Mutating a minibinder against a nucleotidyl transferase domain protein

The target was a polymerase nucleotidyl transferase domain-containing protein from Microbacteriaceae.

Target sequence: MSEVIPVGEARAALTTTLRGFRSEPEDAEPVVIGSHRRPEAVLLPYAQYRALVDGRDDETADGSVQHLLPELRRLGGVIASLGRANHVADIRVFGSIARGDDHEASDVDLLVTPDRDASLFDLAQFEIDLEQLLGRPVDVVSARGLDPARDAAILAEATTL

Starting binder sequence: MRRLRRAMRDYLEARRRGEPTDKPAARFLRALIEALDEEIPRDPGVVKEILRGAVKPLGYPVPESSDEELREKYELVRRYLERKARRYERAA

Computed backbone of the complex, before any changes:
Amino acid sequence: MSEVIPVGEARAALTTTLRGFRSEPEDAEPVVIGSHRRPEAVLLPYAQYRALVDGRDDETADGSVQHLLPELRRLGGVIASLGRANHVADIRVFGSIARGDDHEASDVDLLVTPDRDASLFDLAQFEIDLEQLLGRPVDVVSARGLDPARDAAILAEATTL
Amino acid sequence: MRRLRRAMRDYLEARRRGEPTDKPAARFLRALIEALDEEIPRDPGVVKEILRGAVKPLGYPVPESSDEELREKYELVRRYLERKARRYERAA
């Protein structure tokens, strides 16, 4: 169940979904609900919601330069669910965010592995879905397009969410 | 179409010879976008053939779509390809 789930399917599975959330509140996978593969709502364990809210409040109250990697990791389940909805997996971050030298205007650079059912439309849609989620520009790069000599820095710094 | 075929050839030659491919890939993507812009209002079937011929050498998944879906999603694909071109241009 790795797609954007239509309302009827989400409703039918609600009890099972909540049982999963109770048993693994920090690791259970969020459920993305919507239509025509467009995300409209997310069901997530309350513990994951609290972590997102508490992390954002702590960062704002601190007043220091805000780096995005911790937030991306807190959103890891949602990002993974959106990835599966768009036929991509093995989502890693690279670039300034992975190095920890990102700034407010930095893009989010993601390296993904498209599966055999993926198309160029899926990669493009995943970028849009993530830009909507994160409120920042996102650059999704296919691992299939990497050249080890040209892209050695990307491969060296890429880290899992 | 001549620019696209030349740009593709240049990219494939650079790759075959083990030479740096950032500039050839950027030129290939720019030529691809130009060709797609020209053909999308005229003939989506040609656009599909152009995409099949070009995205595989660049390592992108081959699109499968109806003509209508391609017209509807073209701006999405164009935006994506342009971002990839800019990435190669910055690396070159």

Every structure described here, and every gain, loss or tie in binding, was computed rather than measured.

The first design changed Asp22 to Asn in the binder's second helix, and it was predicted to outperform the starting sequence. Both residues only grazed the target's Arg150, so the contacts did not explain why removing the negative charge helped. This design became the parent, the best so far and the base for further mutations.

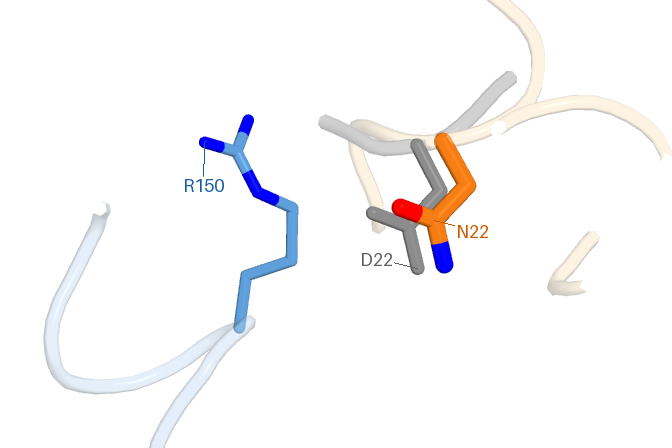
Asp22 to Asn beside target Arg150, with the old side chain in gray, the new one in orange and the target in blue. These views use one predicted model apiece and draw its polar contacts as dashes; the text counts only contacts that most of the models share.

With Arg83 to Thr, in the fourth helix, the binder was expected to hold the target more weakly than the parent did. Arginine had formed salt bridges with target Glu127 and Glu131, hydrogen bonded to the backbone of Val138 and rested against Asp139. Short, neutral threonine hardly reached this acidic patch, which probably explained the loss. Arg83 stayed.

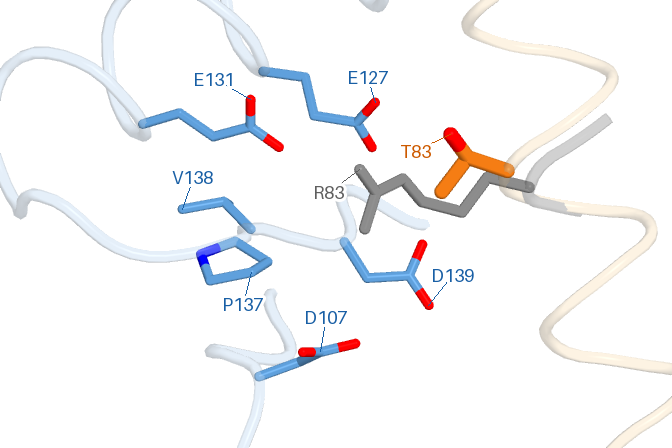
Arg83 to Thr, with target Glu127, Glu131, Val138 and Asp139.

When Leu70 to Phe was introduced in the same helix, the predicted verdict was essentially no change. Either side chain lay against target Phe121, and a new salt bridge from binder Arg90 to target Asp107 brought no evident benefit. The parent kept its leucine.

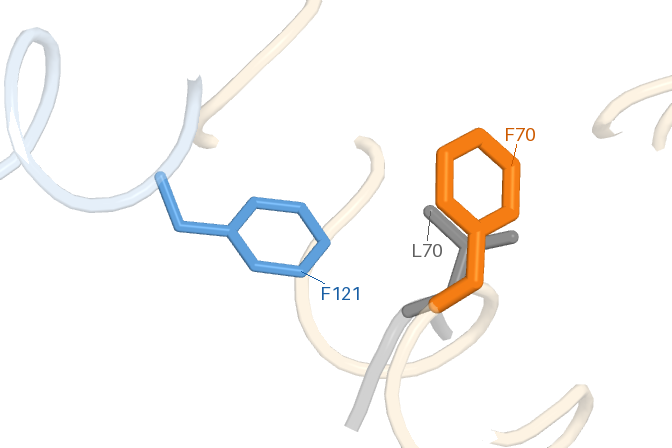
Leu70 to Phe beside target Phe121.

Val62 to Pro and Ser65 to Ala, made together in the loop before the fourth helix, were predicted to outperform the parent by a wide margin. Valine had only brushed target Ala118 and Ser119, whereas the proline's backbone hydrogen bonded to that of target Leu120. The backbone of binder Gly59 also gained a bond to target Ser142, while Ala65 sat against target Phe121 as serine had. Proline may have stiffened the loop in a useful shape, but this design could not separate the two mutations. Both were carried forward.

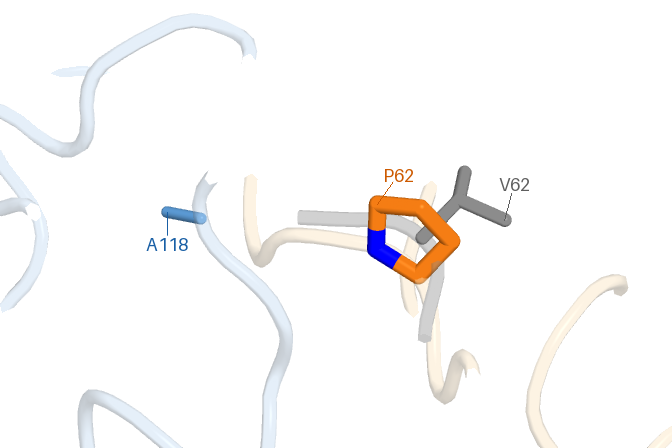
Val62 to Pro beside target Ala118.

Changing Pro63 to Leu in that loop was expected to tighten binding. Proline had made only glancing contact with target Leu120 and Phe121, but leucine settled against both, probably covering the hydrophobic patch better. Binder Glu69 also came into contact with Phe121 as binder Leu70 drew back. This became the parent.

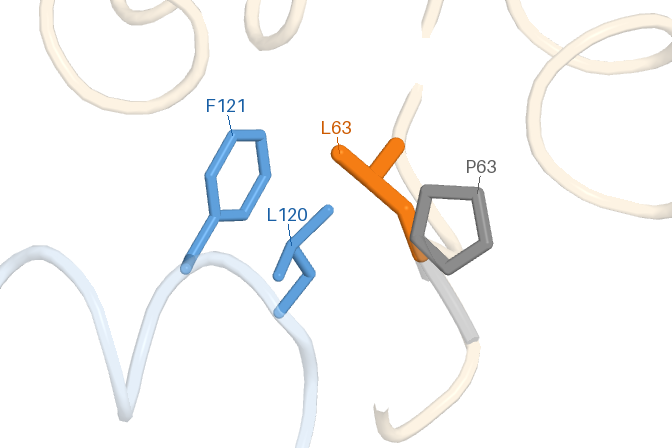
Pro63 to Leu, with target Leu120 and Phe121.

For Leu63 to Lys, the computed verdict was impaired binding. Lysine lay against target Ser119 instead of Leu120 and Phe121, and binder Pro62 lost its backbone hydrogen bond. A charged side chain apparently suited the patch less well, so leucine remained.

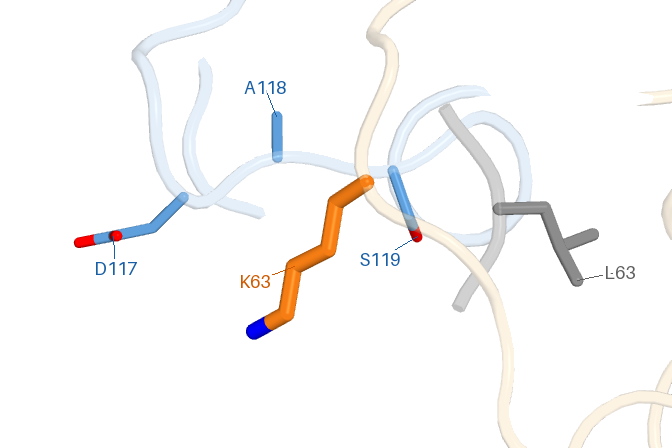
Leu63 to Lys near target Asp117, Ala118 and Ser119, with the old binder laid onto the new pose.

Reverting Pro62 to Val gave a design predicted to underperform the parent. The backbone bond to target Leu120 disappeared, leaving faint contacts with that residue, Ala118 and Ser119. Since binder Ala65 was still present, this suggested that the proline contributed in its own right, and it was retained.

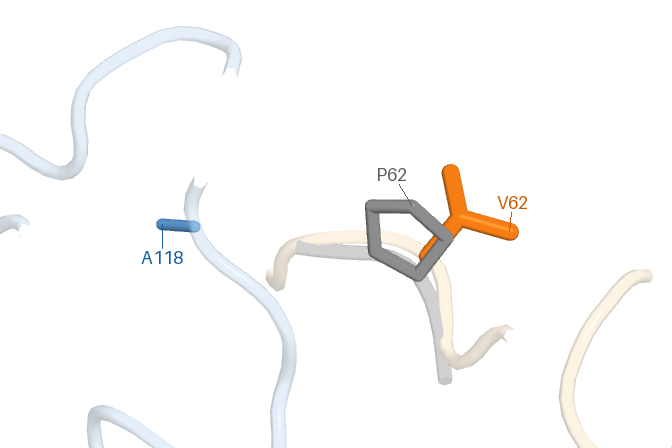
Pro62 to Val beside target Ala118.

The Pro62 to Asp design was expected to bind more weakly than the parent. Aspartate preserved the backbone bond to target Leu120, so that bond alone could not account for proline's advantage. Proline's ring restricts backbone motion, and losing that restraint would fit both the valine and the aspartate results. Pro62 stayed.

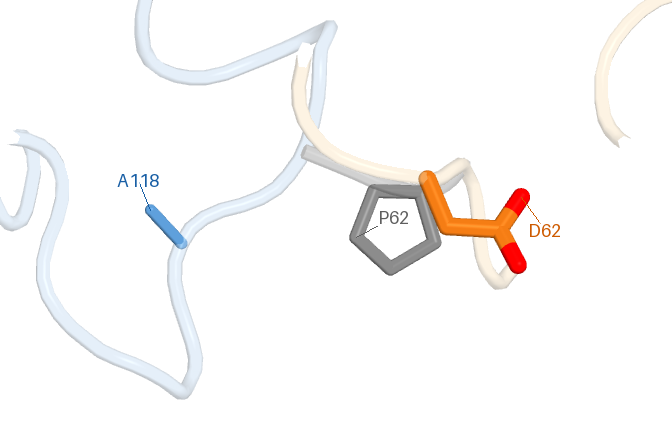
Pro62 to Asp beside target Ala118.

With Pro61 to Asp, one position earlier in the loop, the prediction was a severe impairment. Proline had nestled among target Pro114, Ala118, Ser119 and Leu123. Aspartate traded this packing for a salt bridge with target Arg144, and the backbone bonds from binder Gly59 and Pro62 were lost. A new hydrogen bond from binder Tyr88 to target Arg150 did not compensate. Pro61 seemed to seat the whole loop and was kept.

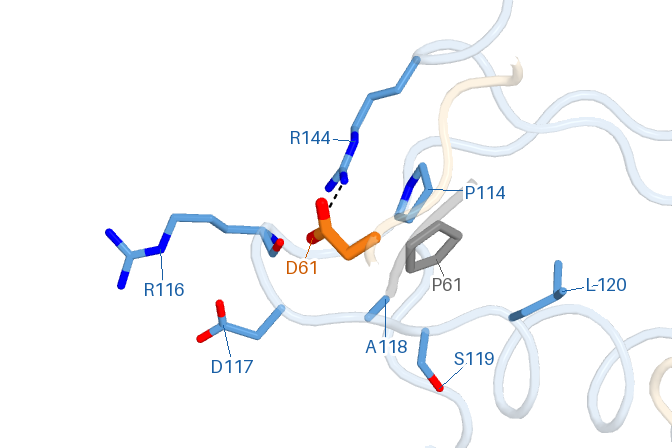
Pro61 to Asp, with target Pro114, Ala118, Ser119 and Arg144.

Leu70 to Trp and Tyr80 to Asn, both in the fourth helix, were predicted to fall far short of the parent. No reliable bound arrangement emerged, so the new contacts were unknown. In the parent, Leu70 had only skimmed target Phe121, while Tyr80 had pressed against target Leu120, Leu123, Ala124, Glu127 and Val140 and hydrogen bonded to the Val140 backbone. The tyrosine had more to lose, but the pair could not establish which mutation was responsible. Neither was kept.

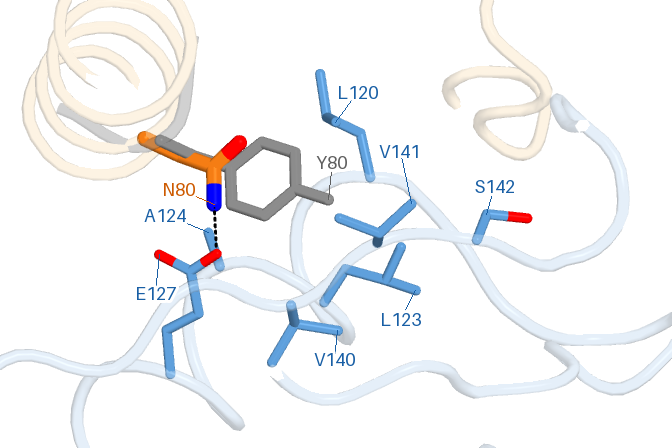
Tyr80 to Asn, with target Leu120, Leu123, Ala124, Glu127 and Val140.

A design combining Pro61 to Leu with Arg83 to Ile was expected to bind far more weakly than the parent, and it could not be placed on the target with confidence. It removed both the closely fitted loop proline and the helix charge that had paired with target Glu127 and Glu131. Either loss could have mattered, and both mutations were dropped.

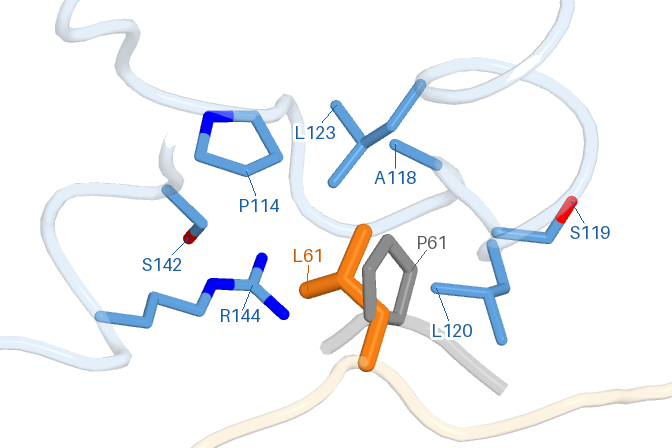
Pro61 to Leu, with target Pro114, Ala118, Ser119 and Leu123.

When Leu51 to Lys was introduced in the third helix, modelled binding declined. Leucine had scarcely touched target Leu120, and lysine made no lasting contact. Elsewhere, binder Tyr60 gained contacts with target Leu123 and Ser142, binder Arg87 paired with target Asp109, and binder Glu69 left target Phe121. These shifts offered no clear explanation, although leucine may have supported the binder's own fold. It stayed.

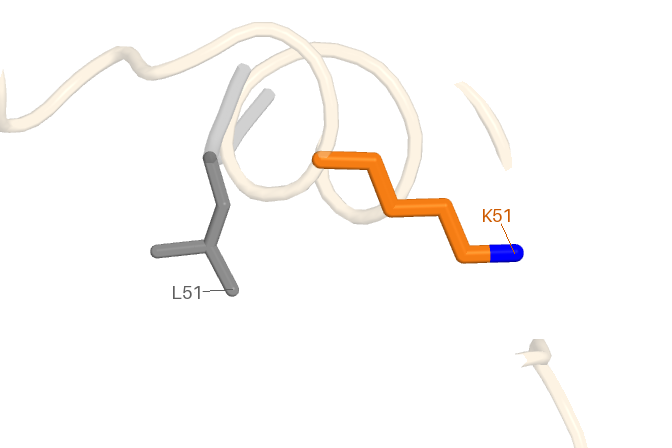
Leu51 to Lys, with the old binder laid onto the new pose and no target residue near enough to draw.

Thr21 to Glu in the second helix, together with Arg87 to Phe in the fourth, was predicted to roughly match the parent. Glu21 added a salt bridge to the existing contact with target Arg150 but sat near the like-charged Asp151. Phe87 kept the packing against target Phe94 and Val141 and touched Asp139 without arginine's salt bridge, while binder Arg83 and Arg90 formed bridges to that aspartate. Gains and losses may have cancelled, and the parent was unchanged.

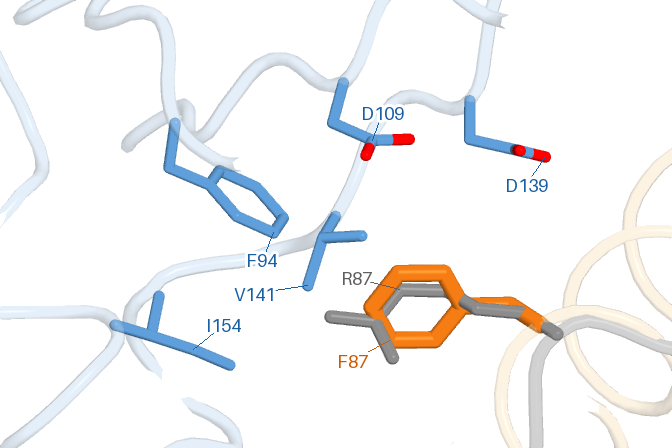
Arg87 to Phe, with target Phe94, Asp139 and Val141.

The Tyr80 to Val design was expected to bind much more weakly than the parent. Valine still met target Ala124 and Glu127 but lost tyrosine's contacts with Leu120, Leu123 and Val140, including the hydrogen bond. Binder Pro62 also lost its backbone bond, and binder Arg87 left target Val141 and paired with Asp109. Valine was probably too small to span the site and was discarded.

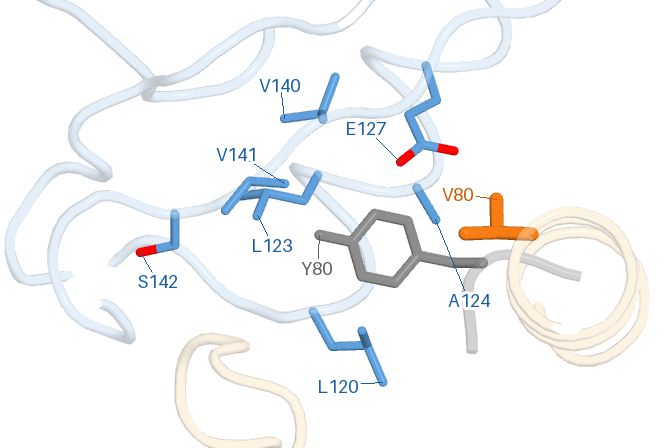
Tyr80 to Val, with target Leu120, Leu123, Ala124, Glu127 and Val140.

For Leu76 to Arg, in the fourth helix, the predicted verdict was weaker binding. Leucine had fitted against target Ala124, Gln125 and Ile128. Arginine kept the Ile128 contact and hydrogen bonded to Gln125, but brought its positive charge close to target Arg38. Repulsion and reduced packing plausibly outweighed the new bond, so Leu76 remained.

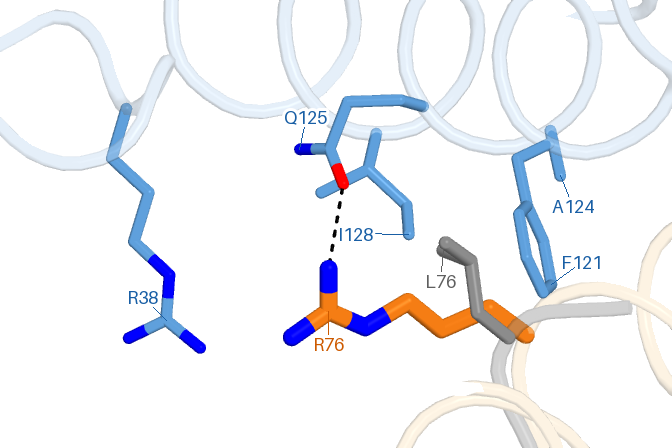
Leu76 to Arg, with target Arg38, Ala124, Gln125 and Ile128.

Tyr80 to Asn on its own was predicted to underperform the parent badly, with no dependable model of the complex. This mutation was therefore enough to cause a large loss without Trp70. Like valine, asparagine presumably lacked the surface and reach to stretch from target Leu120 to Val140, and it was not adopted.

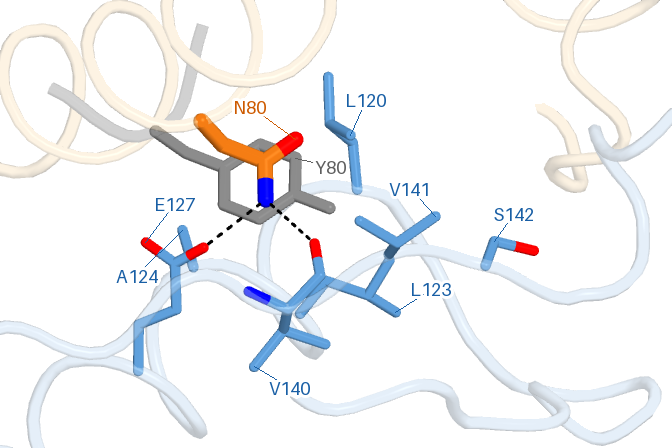
Tyr80 to Asn among target Leu120, Leu123, Ala124, Glu127 and Val140.

The best design overall carried Asp22 to Asn, Val62 to Pro, Pro63 to Leu and Ser65 to Ala. It was predicted to bind far better than the starting sequence, with a confidently modelled interface.

Final binder sequence: MRRLRRAMRDYLEARRRGEPTNKPAARFLRALIEALDEEIPRDPGVVKEILRGAVKPLGYPPLEASDEELREKYELVRRYLERKARRYERAA

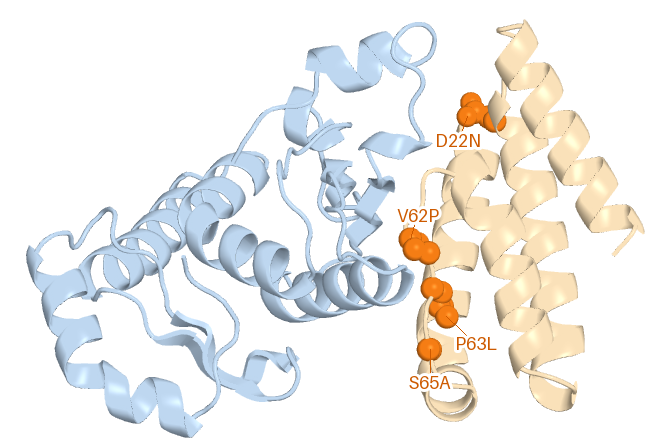
The final complex, with the target in pale blue, the binder in pale orange and the side chains that differ from the start as orange spheres.

For this target, the predictions favored a proline-rich loop working alongside a helix. In the binder's loop, they preferred Pro61 tucked against target Pro114 and Leu123, Pro62 presenting its backbone to target Leu120, and hydrophobic Leu63 covering target Leu120 and Phe121. On the helix, they preferred the large ring and hydroxyl of Tyr80, nonpolar Leu76, and long, positive Arg83 facing target Glu127 and Glu131. Binder position 70 tolerated phenylalanine, and positions 21 and 87 tolerated a joint change.

The predictions argued most strongly against shrinking the binder's Tyr80 or replacing its Pro61. They also disfavored removing the charge at binder position 83 and the charges tried at 51, 62, 63 and 76. At positions 61 and 76, a new salt bridge or hydrogen bond did not make up for giving away a well-fitted nonpolar side chain.